Q: This site mixes exposed backbone, greasy patches and charged side chains, so a binder must cover nonpolar surface without stranding polar groups. How does an 89-residue minibinder manage that on a CMP/dCMP-type deaminase domain-containing protein from Bacillota?

Target: MYVGVCIDTACTLGVCAERNAIFNMITNGEDAIRRVIAVNWKGEAIPPCGACREFMAQLMPEDYRSIEIMMDYEKERVITLGDLTPEWWL

Starting binder: AWSFVVLESKNNNNTLSQWRKKIKKIKKVIKKAQKKIKKIIKLKKKIKKIKKKKIKKILKRILKRILRILIIKISIELQQLQQELNSEA

Co-folded model of the target and the binder:
Amino acid sequence: MYVGVCIDTACTLGVCAERNAIFNMITNGEDAIRRVIAVNWKGEAIPPCGACREFMAQLMPEDYRSIEIMMDYEKERVITLGDLTPEWWL
Amino acid sequence: AWSFVVLESKNNNNTLSQWRKKIKKIKKVIKKAQKKIKKIIKLKKKIKKIKKKKIKKILKRILKRILRILIIKISIELQQLQQELNSEA
């Protein structure tokens, strides 16, 4: 399990928390994602941005559609990255 | 404002319930860190209003040091928690 944090800084200096967590995983010798939750400052689960969807797809080109995305922490509602990438170019 | 991500690798077989419990522990640490950083941001705004340049410069330097120590402390706490949660069956 890997944690990434995004802190608001001056324009474009930040890195999305998703990519931060993924680089943490890769640095520790793992390269396959099972589940992701992104939590905003209000404590709400949010979907990954388009750049992070693309990054996960490029990391796992044959298997990214099965990556689970938790959309509601309290209800444990899960969708897939495949649901968020209909008609993807990969 | 802070956001965070928790990522589970395919080498882990946690149930959704087990994973949610681990996320709760991480959420708690992040919430505490957010409170402390908000206090520092408020102090930074107050220091901007100080008219005496010498005092303003000293307080900016002290605040920068406090923020650096806080970031290091939070990073260590998160790393230790991540390691602990990864050792749980």
């Amino acid at each position: 399990m890997y944690v990434g944090v995004c802190i608001d800084t001056a324009c474009t200096l930040g890195v999305c928390a998703e990519r931060n967590a993924i680089f943490n995983m890769i640095t520790n010798g793992e390269d396959a994602i099972r589940r992701v939750i992104a939590v905003n400052w209000k404590g709400e689960a949010i979907p990954p941005c388009g750049a992070c969807r693309e990054f996960m797809a490029q990391l796992m080109p044959e298997d990214y559609r099965s990556i689970e995305i938790m959309m509601d922490y309290e209800k444990e509602r899960v969708i897939t990255l495949g649901d968020l990438t209909p008609e993807w170019w990969l | 404002a802070w956001s965070f991500v928790v990522l589970e690798s395919k080498n882990n077989n946690n149930t959704l319930s087990q994973w949610r419990k681990k996320i709760k522990k991480i959420k708690k640490v992040i919430k505490k860190a957010q409170k402390k950083i908000k206090k520092i941001i408020k102090l930074k705004k107050k220091i901007k209003k100080i008219k005496k340049k010498k005092i303003k410069k000293i307080l900016k330097r002290i605040l920068k040091r406090i923020l650096r120590i806080l970031i290091i402390k939070i990073s260590i706490e998160l790393q230790q928690l991540q390691q602990e949660l990864n050792s749980e069956a």

A: It lays a strand between target strands, with two helices alongside. Nothing here is measured; all structures and binding effects are computed. Each mutant is compared with the reference, the best binder so far.

Q: Binder W2, in the opening loop, contacts target V5, I7 and W41; I71, on helix 2, has no steady partner. True or false: W2→G with I71→Q would favor binding.

A: True, by prediction, and this becomes the reference. G2 makes little contact, but Q71 hydrogen-bonds to target C6's backbone and touches I7. Satisfying exposed backbone may help, though either mutation could be responsible.

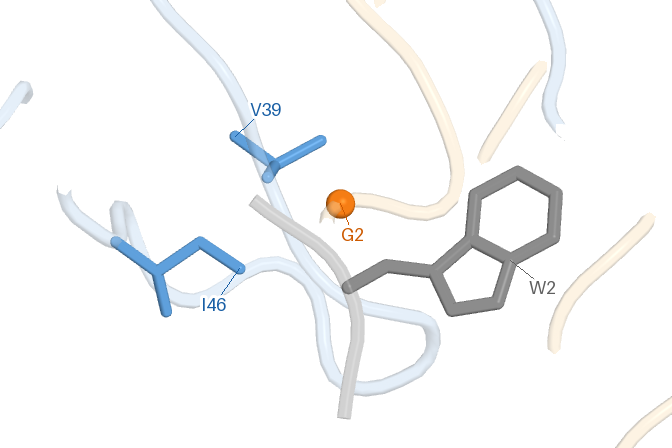
W2→G near target V39 and I46, with the old binder laid onto the new pose: old side chain gray, new orange, target blue. In every panel, a dashed line is a polar contact in that particular model; the description keeps to bonds found in a majority of the models.

Q: Binder S3 hydrogen-bonds to target C6, V39 and W41; K22, on helix 1, touches target M1. Would S3→A with K22→R be an upgrade?

A: No, a predicted wash, so the reference stays. A3 loses the W41 bond but keeps both backbone pairings, and R22 still touches M1. The serine hydroxyl seems dispensable.

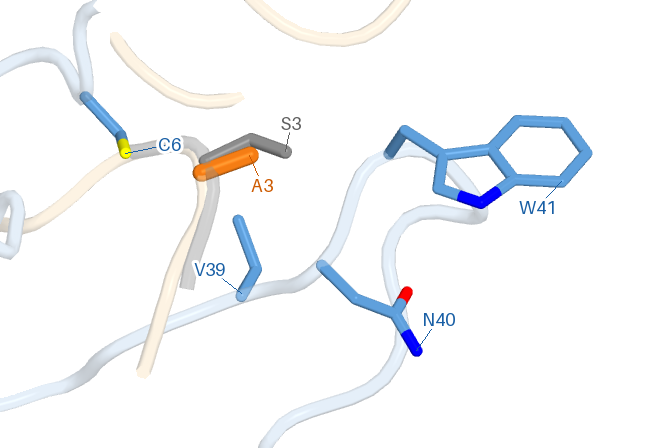
S3→A beside target C6, V39, N40 and W41.

Q: The binder's loop residue K10 salt-bridges target D63 and touches A32, I33, R34 and M60. Its Q82, on helix 2, contacts target M1, Y2, V3 and N24. Does K10→E with Q82→E weaken binding?

A: Yes, the prediction is weaker. E10 loses D63 and M60, while E82 keeps its hydrogen bonds but leaves M1. Reversing the charge near D63 is a plausible cause.

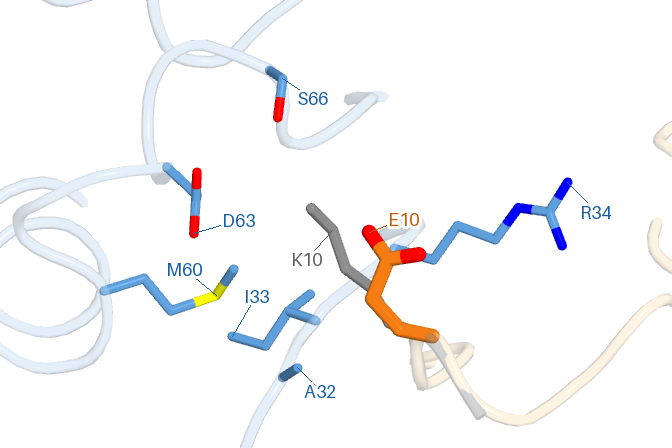
K10→E near target R34, M60 and D63.

Q: Binder W19, on helix 1, lies against target R35, V36, I37 and M70. True or false: W19→F with K10→I, at the D63 bridge, would outperform the reference.

A: False, it is expected to underperform. I10 loses D63, M60 and I33, and the smaller F19 loses V36. Apparently hydrophobicity alone cannot replace charge and reach.

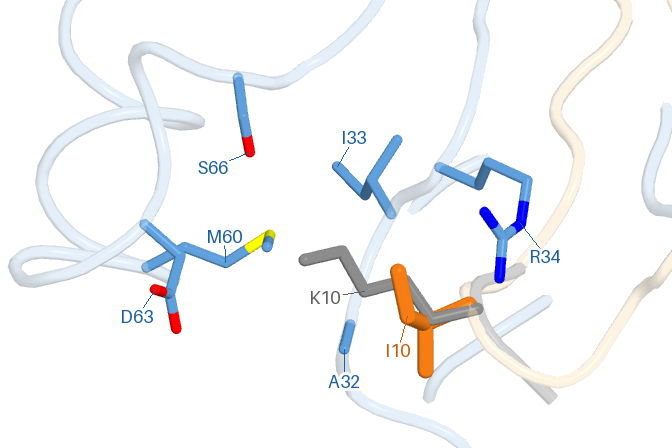
K10→I near target I33, M60 and D63.

Q: On binder helix 2, K64 grazes target D8 and A10, and S75 touches target V5. Would K64→R with S75→Q destabilize the complex?

A: No, it is predicted to be stabilized, making this the reference. R64 rests on target T9 and A10; Q75 hydrogen-bonds to V5's backbone and N20. Longer side chains probably close gaps.

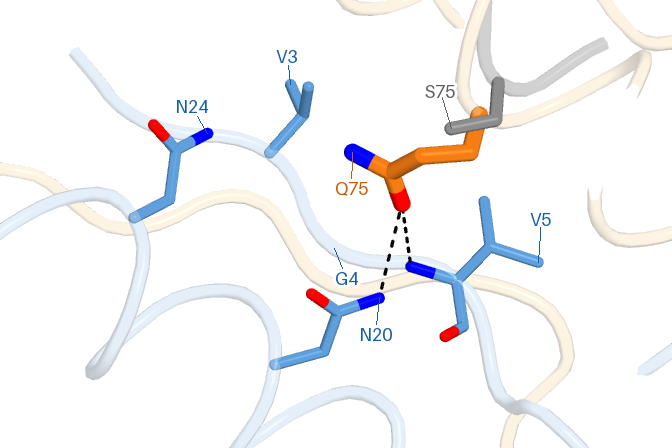
S75→Q near target V3, V5 and N20.

Q: Binder K27, on helix 1, only brushes target G43, Y73 and E74. True or false: K27→R with K10→D, at the D63 bridge, would favor binding.

A: False, the prediction disfavors it. R27 touches Y73 and bridges to E74, and D10 bridges to target R34, but D63, M60 and I33 are lost. The new charge pairs apparently cannot compensate.

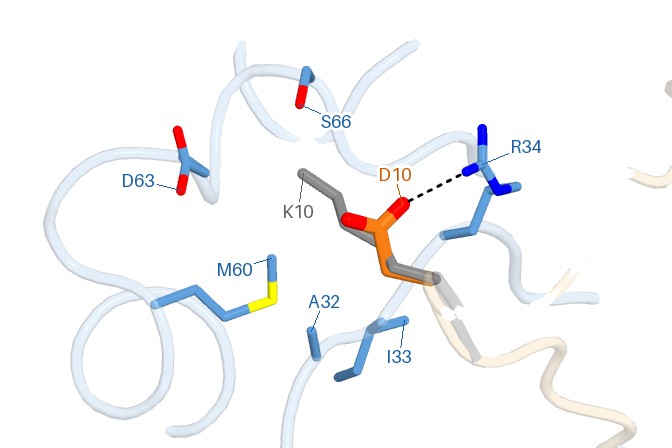
K10→D near target R34, M60 and D63.

Q: Binder L16, on helix 1, touches target M70 and V78; Q82 hydrogen-bonds to target V3 and N24. Would L16→H with Q82→R be an upgrade?

A: No, a predicted downgrade. H16 finds no lasting contact, and R82 trades both hydrogen bonds for one to target M1's backbone. Glutamine, which both donates and accepts, may fit better.

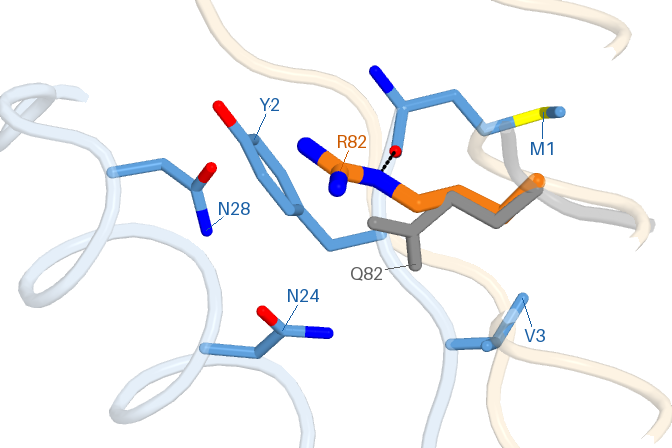
Q82→R near target M1, V3 and N24.

Q: The binder's strand residue F4 pairs with and leans on target V39, while K22 touches target M1. Does F4→L with K22→I weaken binding?

A: Yes, binding is modelled as weaker. L4 keeps V39, but I22 nearly leaves M1, and binder V6 loses side-chain contact with target M1 and I37. Looser packing is a possible cause.

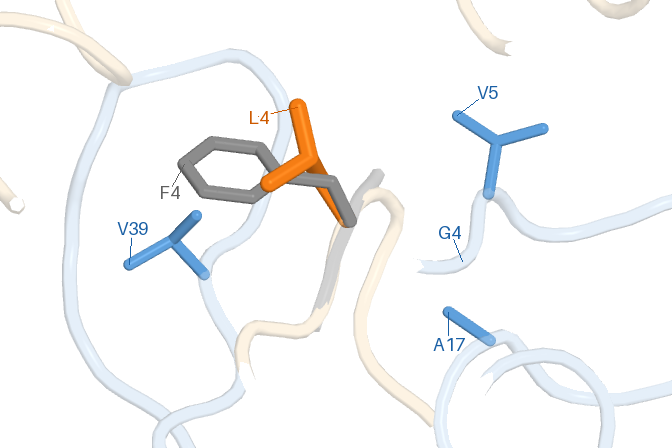
F4→L near target V5 and V39.

Q: Binder K10 also bonds through its backbone to target A32 and R34; Q71 now hydrogen-bonds to target C6 and D8. True or false: K10→P with Q71→I would outperform the reference.

A: False, it is predicted to underperform by far. P10 loses both backbone bonds, D63 and M60; I71 merely touches target I7. Proline lacks a backbone NH and isoleucine a polar tip, so two anchors probably fail together.

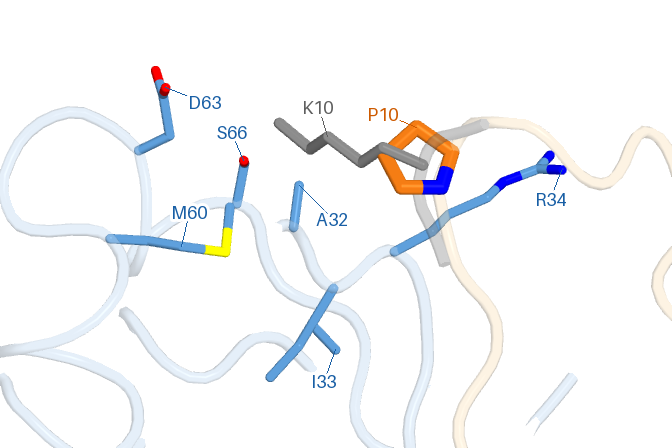
K10→P near target A32, R34 and D63.

Q: Binder R20, on helix 1, touches target M70, hydrogen-bonds to Y73 and salt-bridges E76. Its L78, on helix 2, touches target V3. Would R20→Q with L78→F destabilize the complex?

A: Yes, that is the prediction. Q20 only rests against E76, while F78 adds target V5. Losing arginine's charge and hydrogen bonds likely outweighs that gain.

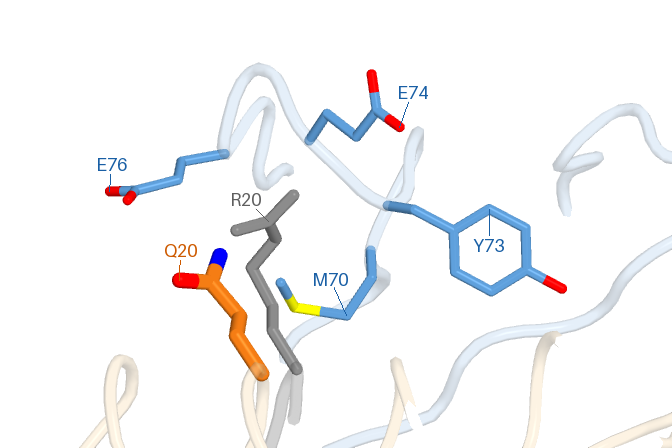
R20→Q near target M70, Y73 and E76.

Q: Binder G2 makes little contact, while the binder's strand residue V5 nestles among target A17, E18, A21, I37 and A38. True or false: G2→Y with V5→E would favor binding.

A: False, computed binding is far worse. Y2 pairs with target W41's backbone, and E5 bonds to E18's backbone but sits near its negative charge. Repulsion in a largely nonpolar pocket is the likely problem.

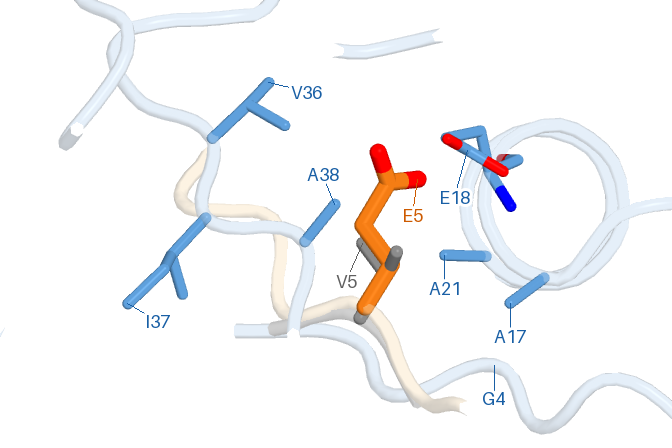
V5→E among target A17, E18, A21 and A38.

Q: Binder L16 touches target M70 and V78, and K27 skims target Y73. Would L16→K with K27→M be an upgrade?

A: No, the prediction is a wash. K16 loses both partners; M27 settles against target I37 and Y73. Either these offset each other or L16 matters little.

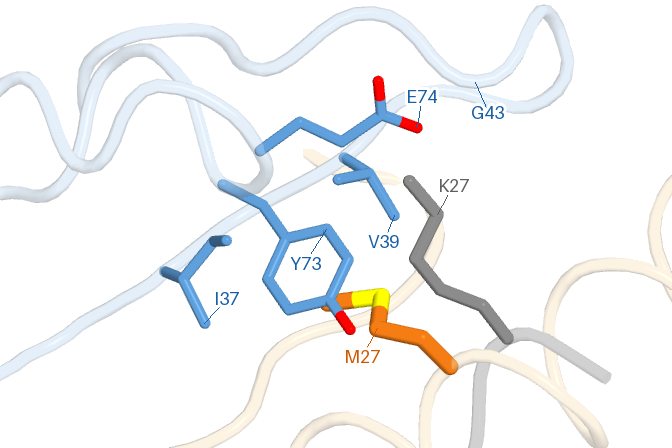
K27→M near target I37 and Y73.

Q: The binder's terminal A1 grazes target I46, and R64 rests on target T9 and A10. Does A1→I with R64→Q weaken binding?

A: Yes, predicted binding is weaker. I1 only brushes target C6, and Q64 has no steady partner, suggesting arginine's reach is useful.

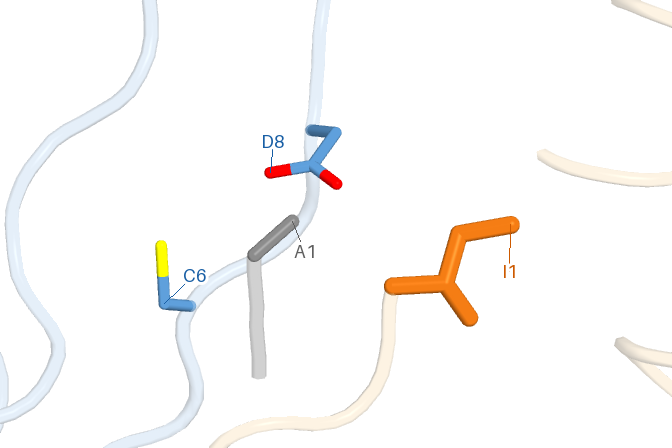
A1→I near target C6 and D8, with the old binder laid onto the new pose.

Q: The binder's loop residue N11 hydrogen-bonds to target E30, and N86, on helix 2, bonds to and touches target M1. True or false: N11→D with N86→L would outperform the reference.

A: False, it is expected to underperform. D11 puts negative charge beside E30, and L86 forfeits the bond and most contact with M1. Either could hurt.

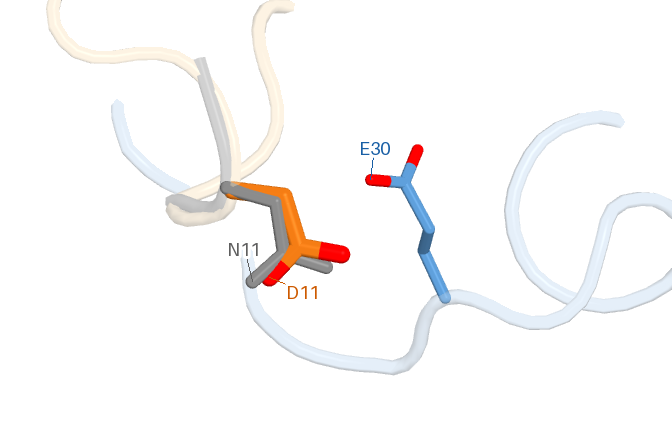
N11→D beside target E30.

Q: Binder V5 occupies the pocket by target A17 and E18; R68, on helix 2, hydrogen-bonds to target D8's backbone. Would V5→A with R68→V destabilize the complex?

A: No, it is modelled as more stable and becomes the reference. A5 keeps its backbone pairing with target G4 but loses A21 and I37; V68 trades the D8 bond for contact with T9. These contacts do not explain the gain.

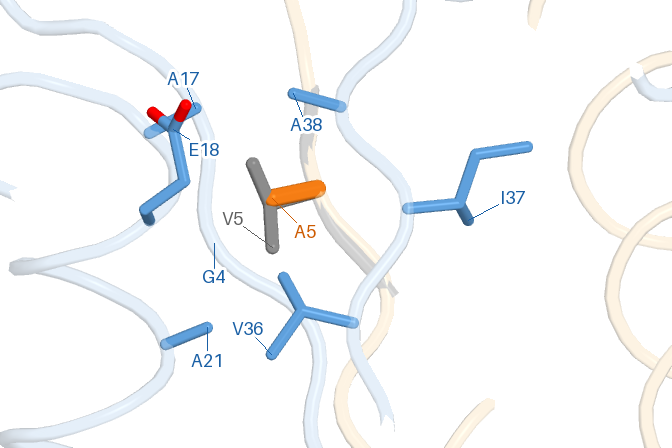
V5→A among target G4, A17, E18 and A38.

Q: The binder's strand residue L7 sits among target Y2, A21, I22, M25, I33 and V36, and N11 bonds to target E30. True or false: L7→I with N11→K would favor binding.

A: False, predicted binding is about unchanged. I7 loses side-chain contact with Y2 and M25 but keeps the rest; K11 touches E30 without the bond. Both positions seem to allow some latitude.

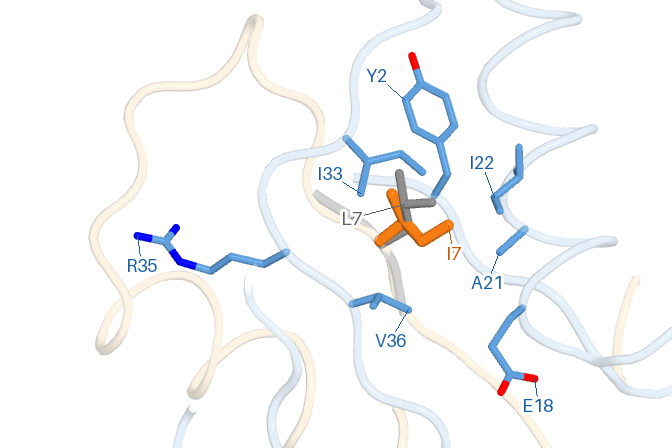
L7→I among target A21, I22, I33 and V36.

Q: Binder G2 scarcely meets target N40, while N86 bonds to and touches target M1. Would G2→W with N86→Q be an upgrade?

A: No, a predicted downgrade. W2 contacts target V5, N40 and W41; Q86 keeps the bond but loses the packing. Bulk at position 2 may strain the neighboring strand, though no mutant isolates it.

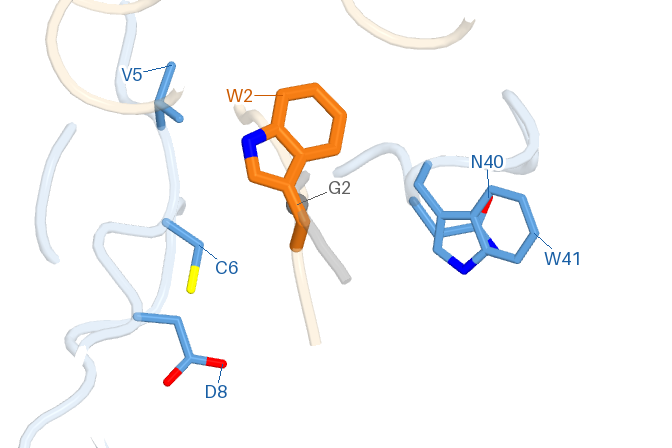
G2→W near target V5, N40 and W41.

Q: Which design comes out best?

A: The one carrying W2→G, V5→A, K64→R, R68→V, I71→Q and S75→Q. Its predicted binding is far better than the start's, with a confidently modelled interface.

Final binder: AGSFAVLESKNNNNTLSQWRKKIKKIKKVIKKAQKKIKKIIKLKKKIKKIKKKKIKKILKRILRRILVILQIKIQIELQQLQQELNSEA

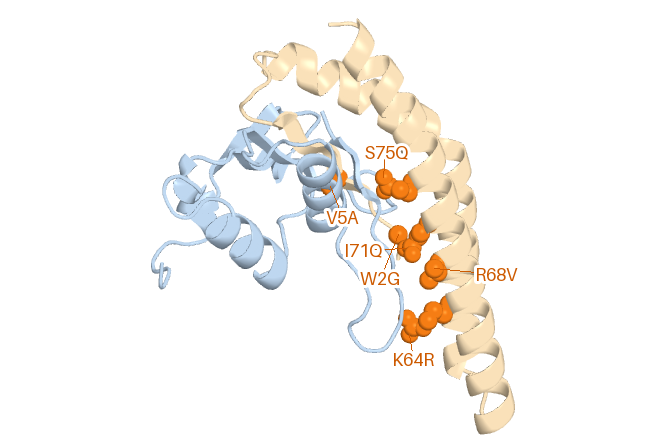
The final complex, with target pale blue, binder pale orange and side chains that differ from the start as orange spheres.

Q: What does this target want from a binder?

A: The predictions favor backbone pairing along binder positions 3 to 8, with a small nonpolar residue at 5 and leucine or isoleucine at 7. Binder F4 and W19 supply aromatic packing, while long cations suit position 10, facing target D63, and position 20, facing target E76. Helix 2 does best with arginine at 64 and amides at 71, 75, 82 and 86 to meet exposed target backbone.

They disfavor acids facing target E18, E30 or D63, proline at binder position 10, and probably aromatics at binder position 2. Because the mutations come in pairs, each single-position preference remains an inference.